Binder design problems: a minibinder for glycine cleavage system H protein

The target is glycine cleavage system H protein from Alphaproteobacteria.

Target sequence: MSIVRFNDNHQWVRLDGSEAVVGITDYAQTQLGEIVHVDLPQVGKRVEQAREVAAIESVKVANELLAPLSGEVTGVNTALNDDPAKINGDPMGKGWLFKLRLADAKEFDALLDEEAYKRFVNALGTTNL
Starting binder, a 63-residue minibinder: SEELRRRIERLVPEELAQFPEHLRRMRRRRGGEPSPAEKAGYAERALARLEYQIEEARREAAQ

Predicted structure:
Amino acid sequence: MSIVRFNDNHQWVRLDGSEAVVGITDYAQTQLGEIVHVDLPQVGKRVEQAREVAAIESVKVANELLAPLSGEVTGVNTALNDDPAKINGDPMGKGWLFKLRLADAKEFDALLDEEAYKRFVNALGTTNL
Amino acid sequence: SEELRRRIERLVPEELAQFPEHLRRMRRRRGGEPSPAEKAGYAERALARLEYQIEEARREAAQ
Repeated sequence: MSIVRFNDNHQWVRLDGSEAVVGITDYAQTQLGEIVHVDLPQVGKRVEQAREVAAIESVKVANELLAPLSGEVTGVNTALNDDPAKINGDPMGKGWLFKLRLADAKEFDALLDEEAYKRFVNALGTTNL
Repeated sequence: SEELRRRIERLVPEELAQFPEHLRRMRRRRGGEPSPAEKAGYAERALARLEYQIEEARREAAQ
């Protein structure tokens, strides 16, 4: 059974046992626009929460991605090297970025659940349609 | 228009200012210097972003 949580940098984390899969939310991909490049971490790299782990580039901006949780990188989505727009089309599925083996389960427990994340996004002052 | 020209004139230096910062971030992530191919790839994409933004500015001015 997997659980999905979010942070305030618009990343999602799907946890199944000790494996966390990380990506960006639909809100994030919409704000960035068409994704044209990603710079993914190496498998085996140890990362700390809130430290830069990757980069993402769109037609509009180039941004750093921070590690949502501390751990060791166990996988990266190499399909994004040839087709980064998978992030736009399926950000929570085929657009996943990398996987971590978590070092600290308490970090995941502190993330936002879906309802809290939706409230966070709504509070950003997004213009109503 | 003068507003369009001013907008375009800001875009070039804004994109150029991002390049050294991007290189610093890449070095930090990798623990070493990016390859010439990686630098060229970023430069090519930065140029494409600039072209996109100029075209967007022109499109908006034509509305």

Every structure and binding outcome below is inferred by computation; none is measured.

1. Problem: In the starting binder, the current lead, R49 on helix 2 forms a salt bridge with target E57 and packs on V59, K60 and V61. The mutation is R49Y. Does R49Y impair binding of this binder to the target? Solution: Yes, binding is predicted to be severely impaired, and the lead stays. The mutant has no reliable modelled placement, so its new contacts can't be read. Probably tyrosine, lacking a positive charge, can't replace the pairing with E57.

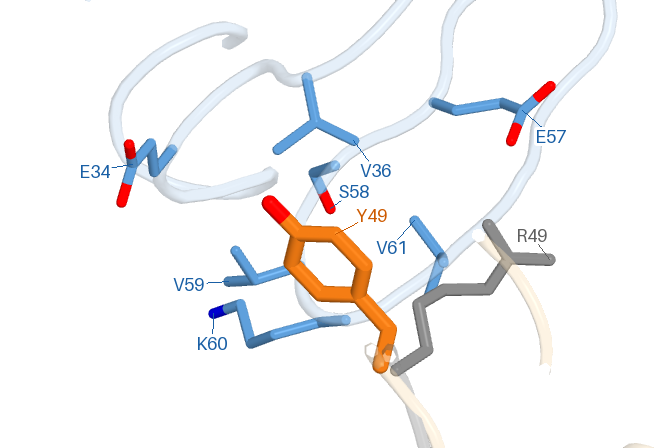
Close-up of R49Y near target residues E57, V59, K60 and V61, with the old side chain gray, the new one orange and the target's residues blue. Dashes in these pictures mark polar contacts in a single prediction; the description keeps to bonds found in a majority of the models.

2. Problem: R25 on helix 1 packs on target E52 and forms a salt bridge with E64. R45 on helix 2 pairs with E57, hydrogen-bonds to H37 and packs on both. Does the R25M + R45S mutant enhance binding of the binder to the target? Solution: No, it is predicted to reduce binding greatly, so neither mutation is kept. No trustworthy pose emerges. Both changes remove positive charge facing acidic residues, a likely cause, but the pair can't be separated.

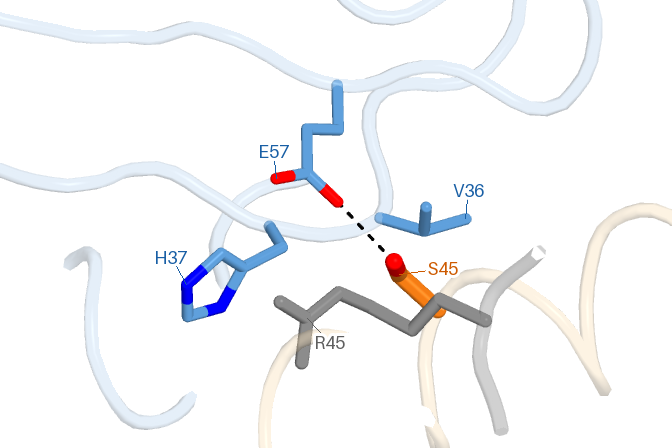
Close-up of R45S near target residues V36, H37 and E57.

3. Problem: M26 on helix 1 comes only loosely near target D39. The mutation is M26Y. Is binding to the target worse or better with M26Y? Solution: Better, by prediction, and M26Y joins the current lead. Y26 itself still makes only a loose approach to D39. Around it, R29 gains a salt bridge with E64 and packing on V53 but gives up its salt bridge with E52, while R25 loses its salt bridge with E64 and now packs there instead of on E52. These mixed changes don't clearly explain the gain.

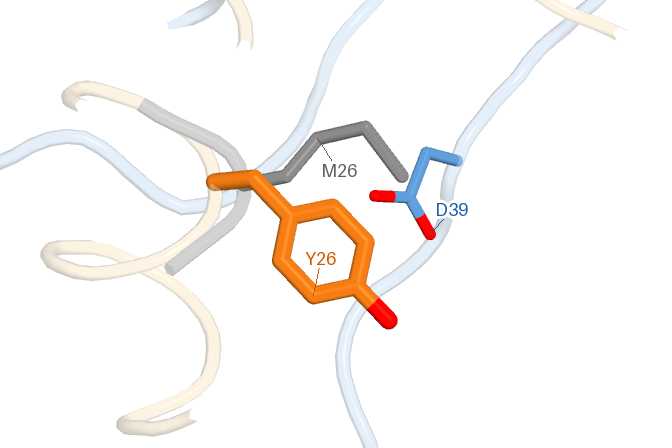
Close-up of M26Y near target residue D39.

4. Problem: Three helix arginines change at once: R28A + R30M + R49P. In the current lead, R28 pairs with target E52, R30 with D39 and R49 with E57; R49 also packs on V59, K60 and V61. Rank the mutant against the current lead: which binds the target more strongly? Solution: The current lead, by a wide predicted margin, and it stands. The model can't settle on a pose for the mutant. Losing three positive charges opposite acids is a reasonable suspect, though no single mutation can be blamed.

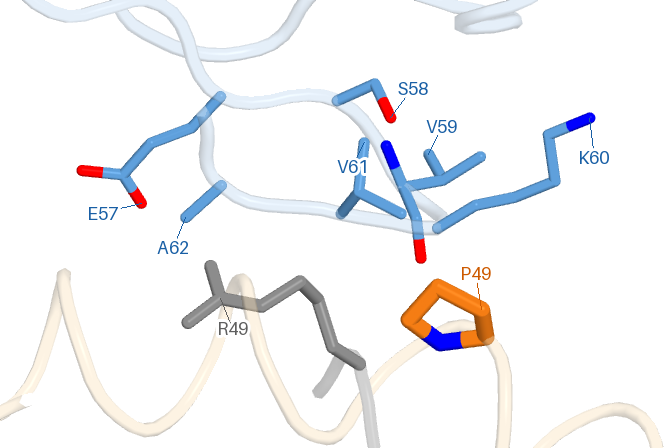
Close-up of R49P near target residues E57, V59, K60 and V61.

5. Problem: The next mutant is Y26N + R29Y + R49M. Y26 sits loosely near target D39. R29 pairs with D39 and E64, packs on D39, E52, V53 and A54, and its backbone hydrogen-bonds to K45. R49 pairs with E57 and packs on V59, K60 and V61. Is there any binding benefit from the three? Solution: None is predicted; together they are a large liability, and the lead is unchanged. With no dependable pose, there are no new contacts to inspect. Two charged anchors disappear together, which may be the main harm.

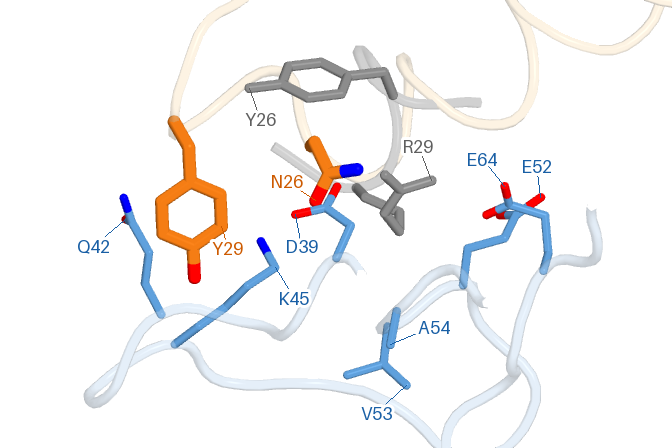
Close-up of R29Y and Y26N near target residues D39, K45, E52 and E64.

6. Problem: In the current lead, R25 packs on target E64. The mutation is R25G. Does R25G impair binding of this binder to the target? Solution: Yes, binding is predicted to be impaired, and R25 stays. G25 only skirts E52. Nearby, R29 trades its salt bridge with E64 for one with E52, and the backbone hydrogen bond to K45 passes from R29 to R28. R49 loses its packing on V59. Glycine has no side chain to replace the lost packing, which may contribute.

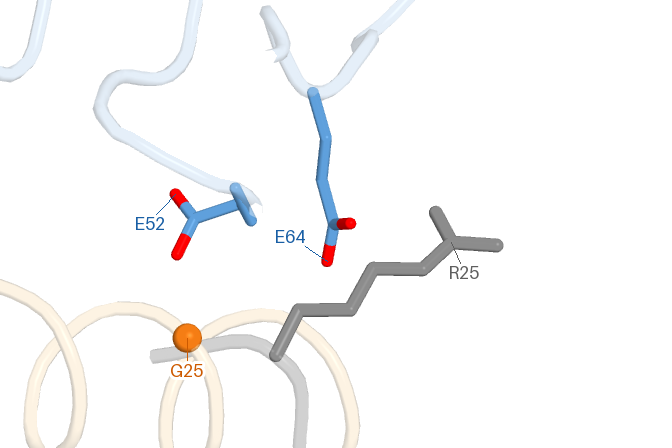
Close-up of R25G near target residues E52 and E64.

7. Problem: Y42 on helix 2 packs on target E57. The mutation is Y42D. Does the Y42D mutant enhance binding of the binder to the target? Solution: No, it is predicted to reduce binding sharply, and Y42 remains. The modelled complex is too uncertain to show what D42 does. Aspartate loses the aromatic ring and brings a negative charge towards the negative E57, a likely clash of charge.

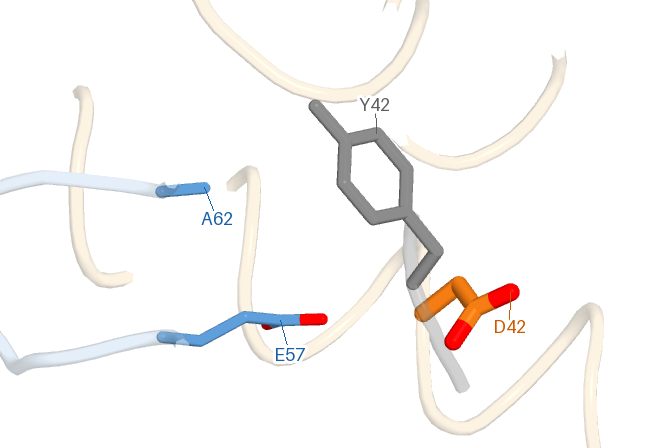
Close-up of Y42D near target residues E57 and A62.

8. Problem: The mutant is R29L + R45G. R29 pairs with target D39 and E64, packs on D39, E52, V53 and A54, and hydrogen-bonds to K45 through its backbone. R45 pairs with E57, hydrogen-bonds to H37 and packs on both. Is binding to the target worse or better with R29L + R45G? Solution: Worse, by prediction, so both arginines stay. L29 still packs on E52, V53 and A54 but has no charge for D39 or E64, while G45 merely nears V36. The whole pose shifts: R25 turns to D39 and A55, H22 packs on H37, and Y42 leaves E57. Lost charge pairing probably matters, but the shares of the two mutations are unknown.

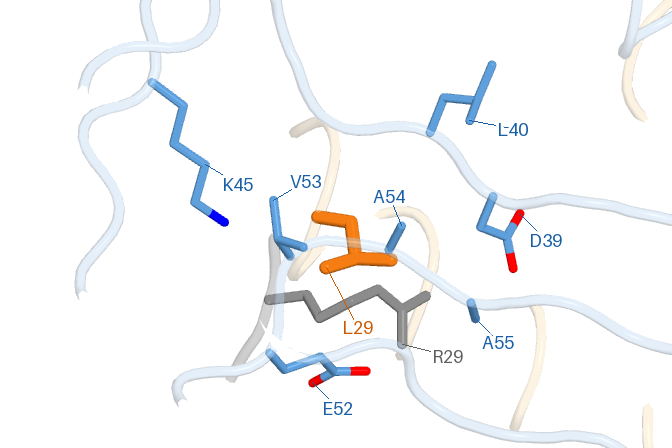
Close-up of R29L near target residues D39, E52, V53 and A54.

9. Problem: R49 again pairs with target E57 and packs on V59, K60 and V61. The mutation is R49S, made alone. Rank R49S against the current lead: which binds the target more strongly? Solution: The current lead is much the stronger in prediction and is kept. The mutant's pose is unresolved. Serine is small and neutral, so it probably can't supply the charge that E57 favors.

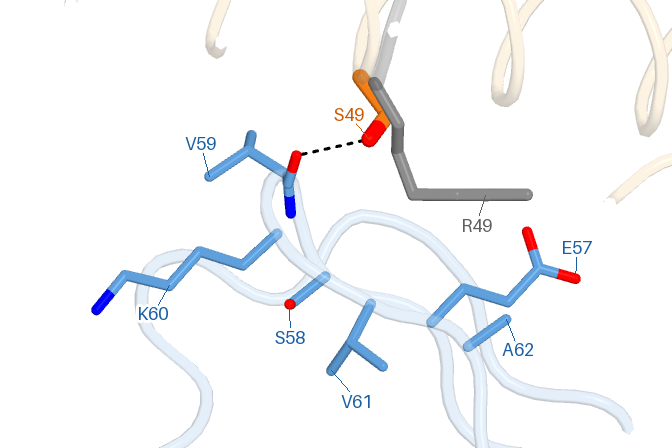
Close-up of R49S near target residues E57, V59, K60 and V61.

10. Problem: R49N + Q53E alters two helix 2 positions. R49 pairs with target E57 and packs on V59, K60 and V61; the Q53 side chain hydrogen-bonds to the backbone of K60. Is there any binding benefit from R49N + Q53E? Solution: None; a large loss is predicted, and the lead stands. Again the model offers no firm pose. Asparagine is polar but uncharged, so the lost pairing with E57 is a plausible cause. The effect of Q53E can't be isolated.

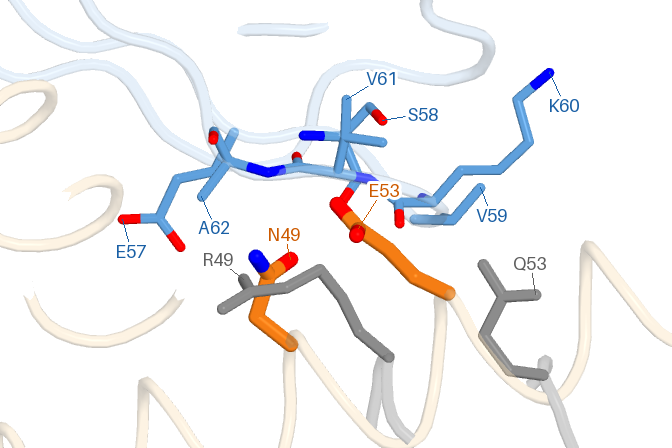
Close-up of R49N and Q53E near target residues E57, V59, K60 and V61.

11. Problem: R30 on helix 1 pairs with target D39, and the Q53 side chain hydrogen-bonds to the backbone of K60. The mutant is R30H + Q53N. Does it impair binding of this binder to the target? Solution: No, it is predicted to improve binding, and both mutations enter the current lead. H30 hydrogen-bonds to D39 and packs on it, while N53 keeps the bond to K60. R25 regains its packing on E52 and salt bridge with E64. Histidine seems to suit D39, but the two mutations were never separated.

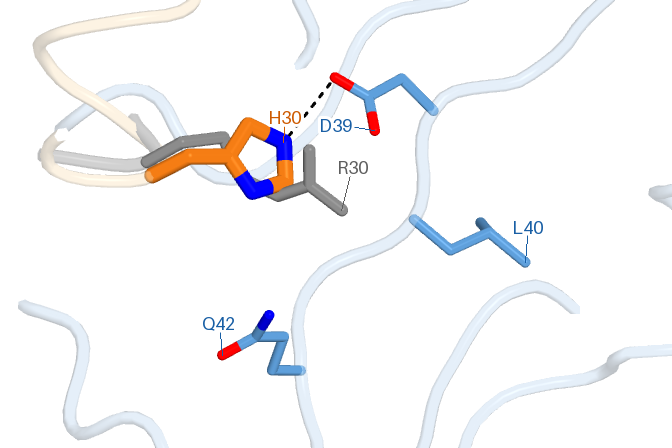
Close-up of R30H near target residues D39, L40 and Q42.

12. Problem: L23 on helix 1 has no steady contact with the target. The mutation is L23F. Does the L23F mutant enhance binding of the binder to the target? Solution: No, predicted binding is essentially unaltered, and L23 is retained. F23 also finds no steady contact, which fits the flat result.

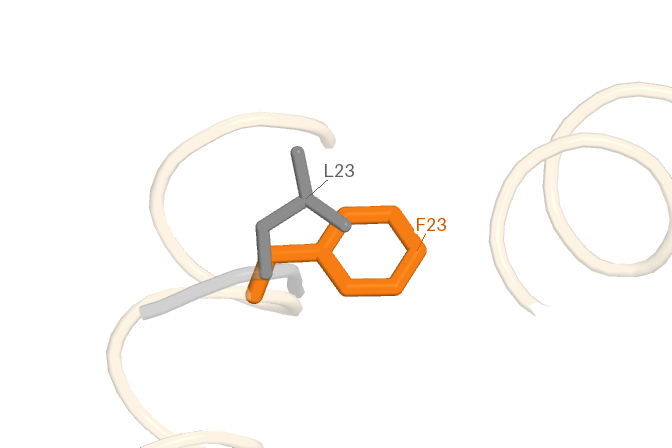
Close-up of L23F, with no target residue close enough to be drawn.

13. Problem: R25 now packs on target E52 and forms salt bridges with E52 and E64. The mutation is R25P. Is binding to the target worse or better with R25P? Solution: Much worse, by prediction, and R25 stays. P25 packs on A62, as does R49, but R29 loses its backbone hydrogen bond to K45 and its packing on V53. Proline fits poorly within a helix, so a local disturbance is a likely cause.

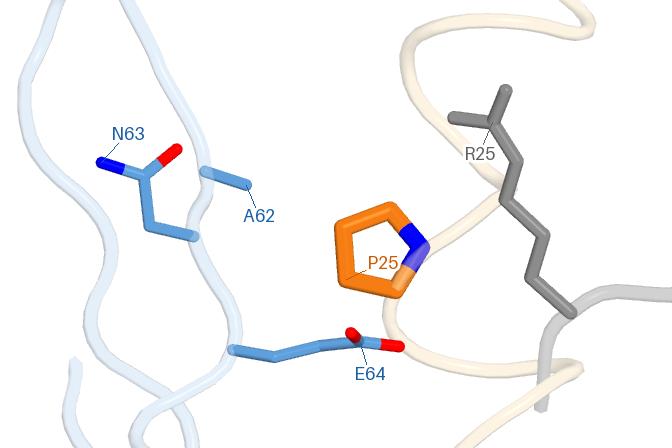
Close-up of R25P near target residues A62, N63 and E64.

14. Problem: H22 on helix 1 has no steady target contact. The mutation is H22M. Rank H22M against the current lead: which binds the target more strongly? Solution: Neither; they look equivalent in prediction, and the lead is unchanged. M22 does pack on target E57 and A62, as a longer, greasier side chain might, yet this brings no clear gain by itself.

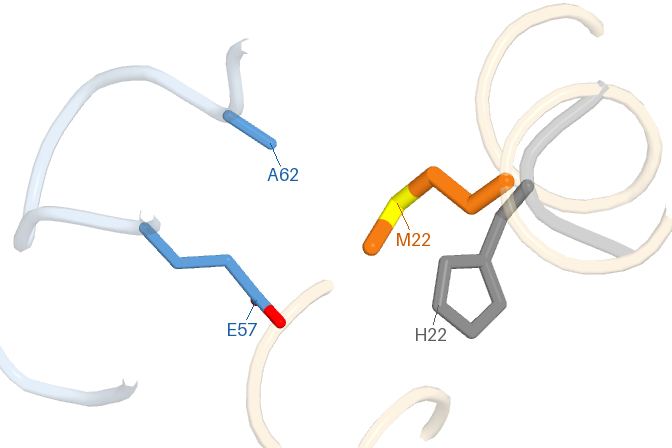
Close-up of H22M near target residues E57 and A62.

15. Problem: The mutant is R28L + R29E + A48G. R28 pairs with target E52. R29 pairs with D39, packs on E52, V53 and A54, and has a backbone hydrogen bond to K45. A48 on helix 2 lies loosely near V59. Is there any binding benefit from the three? Solution: None; they form a large predicted liability, and all are dropped. The pose shifts, L28 and E29 make only loose approaches, and R25 and R45 lose packing on E52 and E57. E29 puts negative charge in an acidic area, a probable problem, though blame can't be divided.

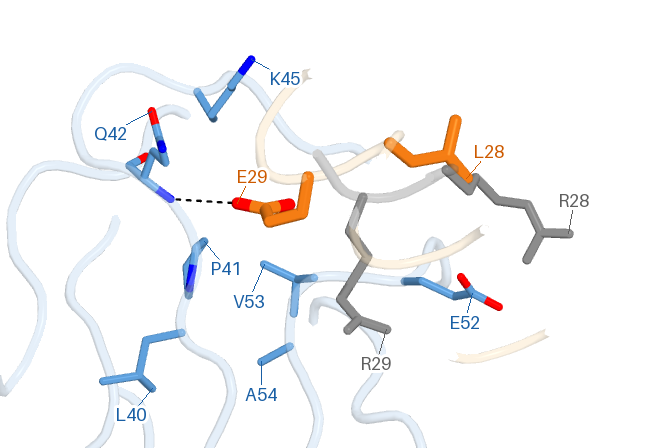
Close-up of R29E and R28L near target residues D39, K45, E52 and V53.

16. Problem: H22M + R25G joins two mutations already met separately. H22 has no steady target contact; R25 packs on target E52 and pairs with E52 and E64. Does H22M + R25G impair binding of this binder to the target? Solution: No; predicted binding is left about intact, and the lead stays. M22 packs on E57 and A62, and G25 lies loosely near E64. The Q18 side chain gains a hydrogen bond to the backbone of A62, and R28 packs on E52. These contacts may offset the loss of R25.

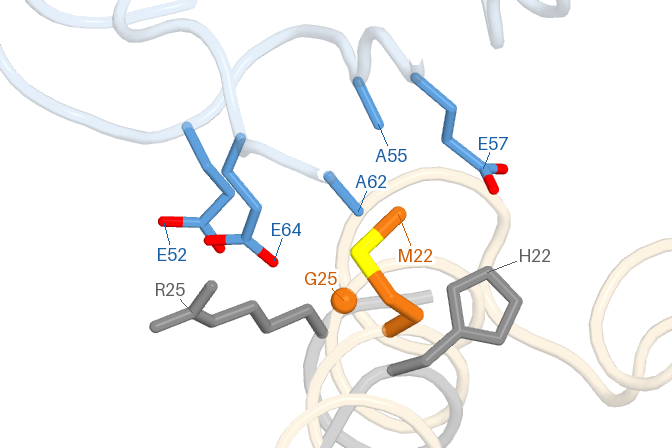
Close-up of R25G and H22M near target residues E52, E57, A62 and E64.

17. Problem: R29 pairs with target D39, packs on E52, V53 and A54, and hydrogen-bonds to K45 through its backbone. The mutation is R29N, alone. Does the R29N mutant enhance binding of the binder to the target? Solution: No, it is predicted to reduce binding greatly, and R29 stays. N29 keeps the backbone bond and packing on V53 but loses the salt bridge and the other packing. R24 gains a salt bridge with E52, evidently not enough. The missing charge is the likely reason.

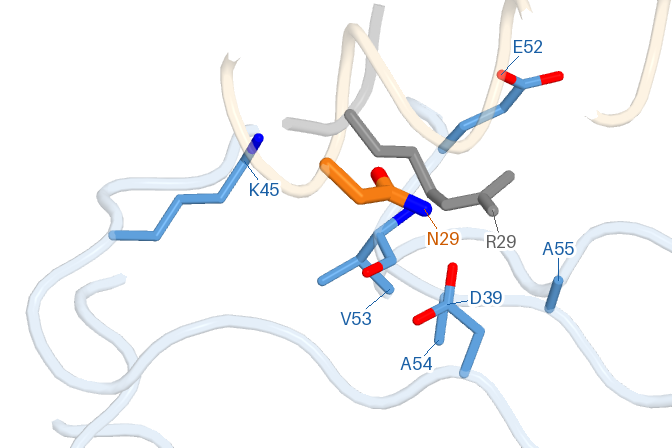
Close-up of R29N near target residues D39, K45, E52 and V53.

18. Problem: P20L + H22M + R25G adds P20L to the pair from problem 16. P20 on helix 1 and H22 have no steady target contact; R25 packs on target E52 and pairs with E52 and E64. Is binding to the target worse or better with all three? Solution: Better, by prediction, and all three enter the current lead. M22 packs on E57 and A62, and Q18 packs on A62 and hydrogen-bonds to its backbone. E21 sits near E64, an unfavorable like charge. The pair alone is neutral, so P20L seems to tip the balance in this setting. L20 touches nothing steadily; leucine may simply suit a helix better than proline.

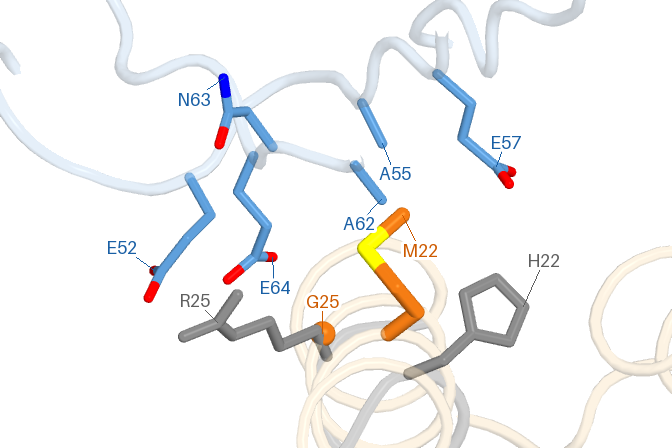
Close-up of R25G and H22M near target residues E52, E57, A62 and E64.

The overall best is this mutant, carrying P20L + H22M + R25G + M26Y + R30H + Q53N, and it is predicted to bind far more strongly than the starting binder.

Final binder: SEELRRRIERLVPEELAQFLEMLRGYRRRHGGEPSPAEKAGYAERALARLEYNIEEARREAAQ

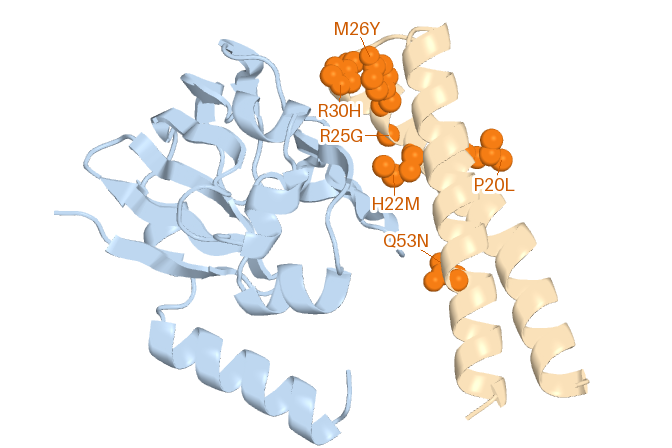
The whole final complex, with the target pale blue, the binder pale orange and the side chains that differ from the start as orange spheres.

What this target wants from a binder

The predictions favor positive charge facing the target's acidic residues D39, E52, E57 and E64. Position 49 most clearly wants arginine: tyrosine and serine each fail alone, and proline, methionine and asparagine fail in company. Position 29 also wants arginine; asparagine fails alone, while leucine, tyrosine and glutamate fail in combinations. Keeping arginine at 28 and 45 is prudent, though neither was tested alone.

Position 42 favors an aromatic tyrosine over aspartate. At 30, histidine can serve D39, and at 53 a neutral amide can reach the backbone of K60; their separate effects are unknown. Tyrosine at 26 is favored, for reasons the contacts leave open.

Position 25 depends on its surroundings: glycine hurts alone in an earlier lead but is tolerated beside M22, whereas proline is strongly disfavored. Methionine at 22 adds packing without a gain of its own. Above all, avoid removing the arginines at 29 and 49, or placing negative charge against this acidic surface.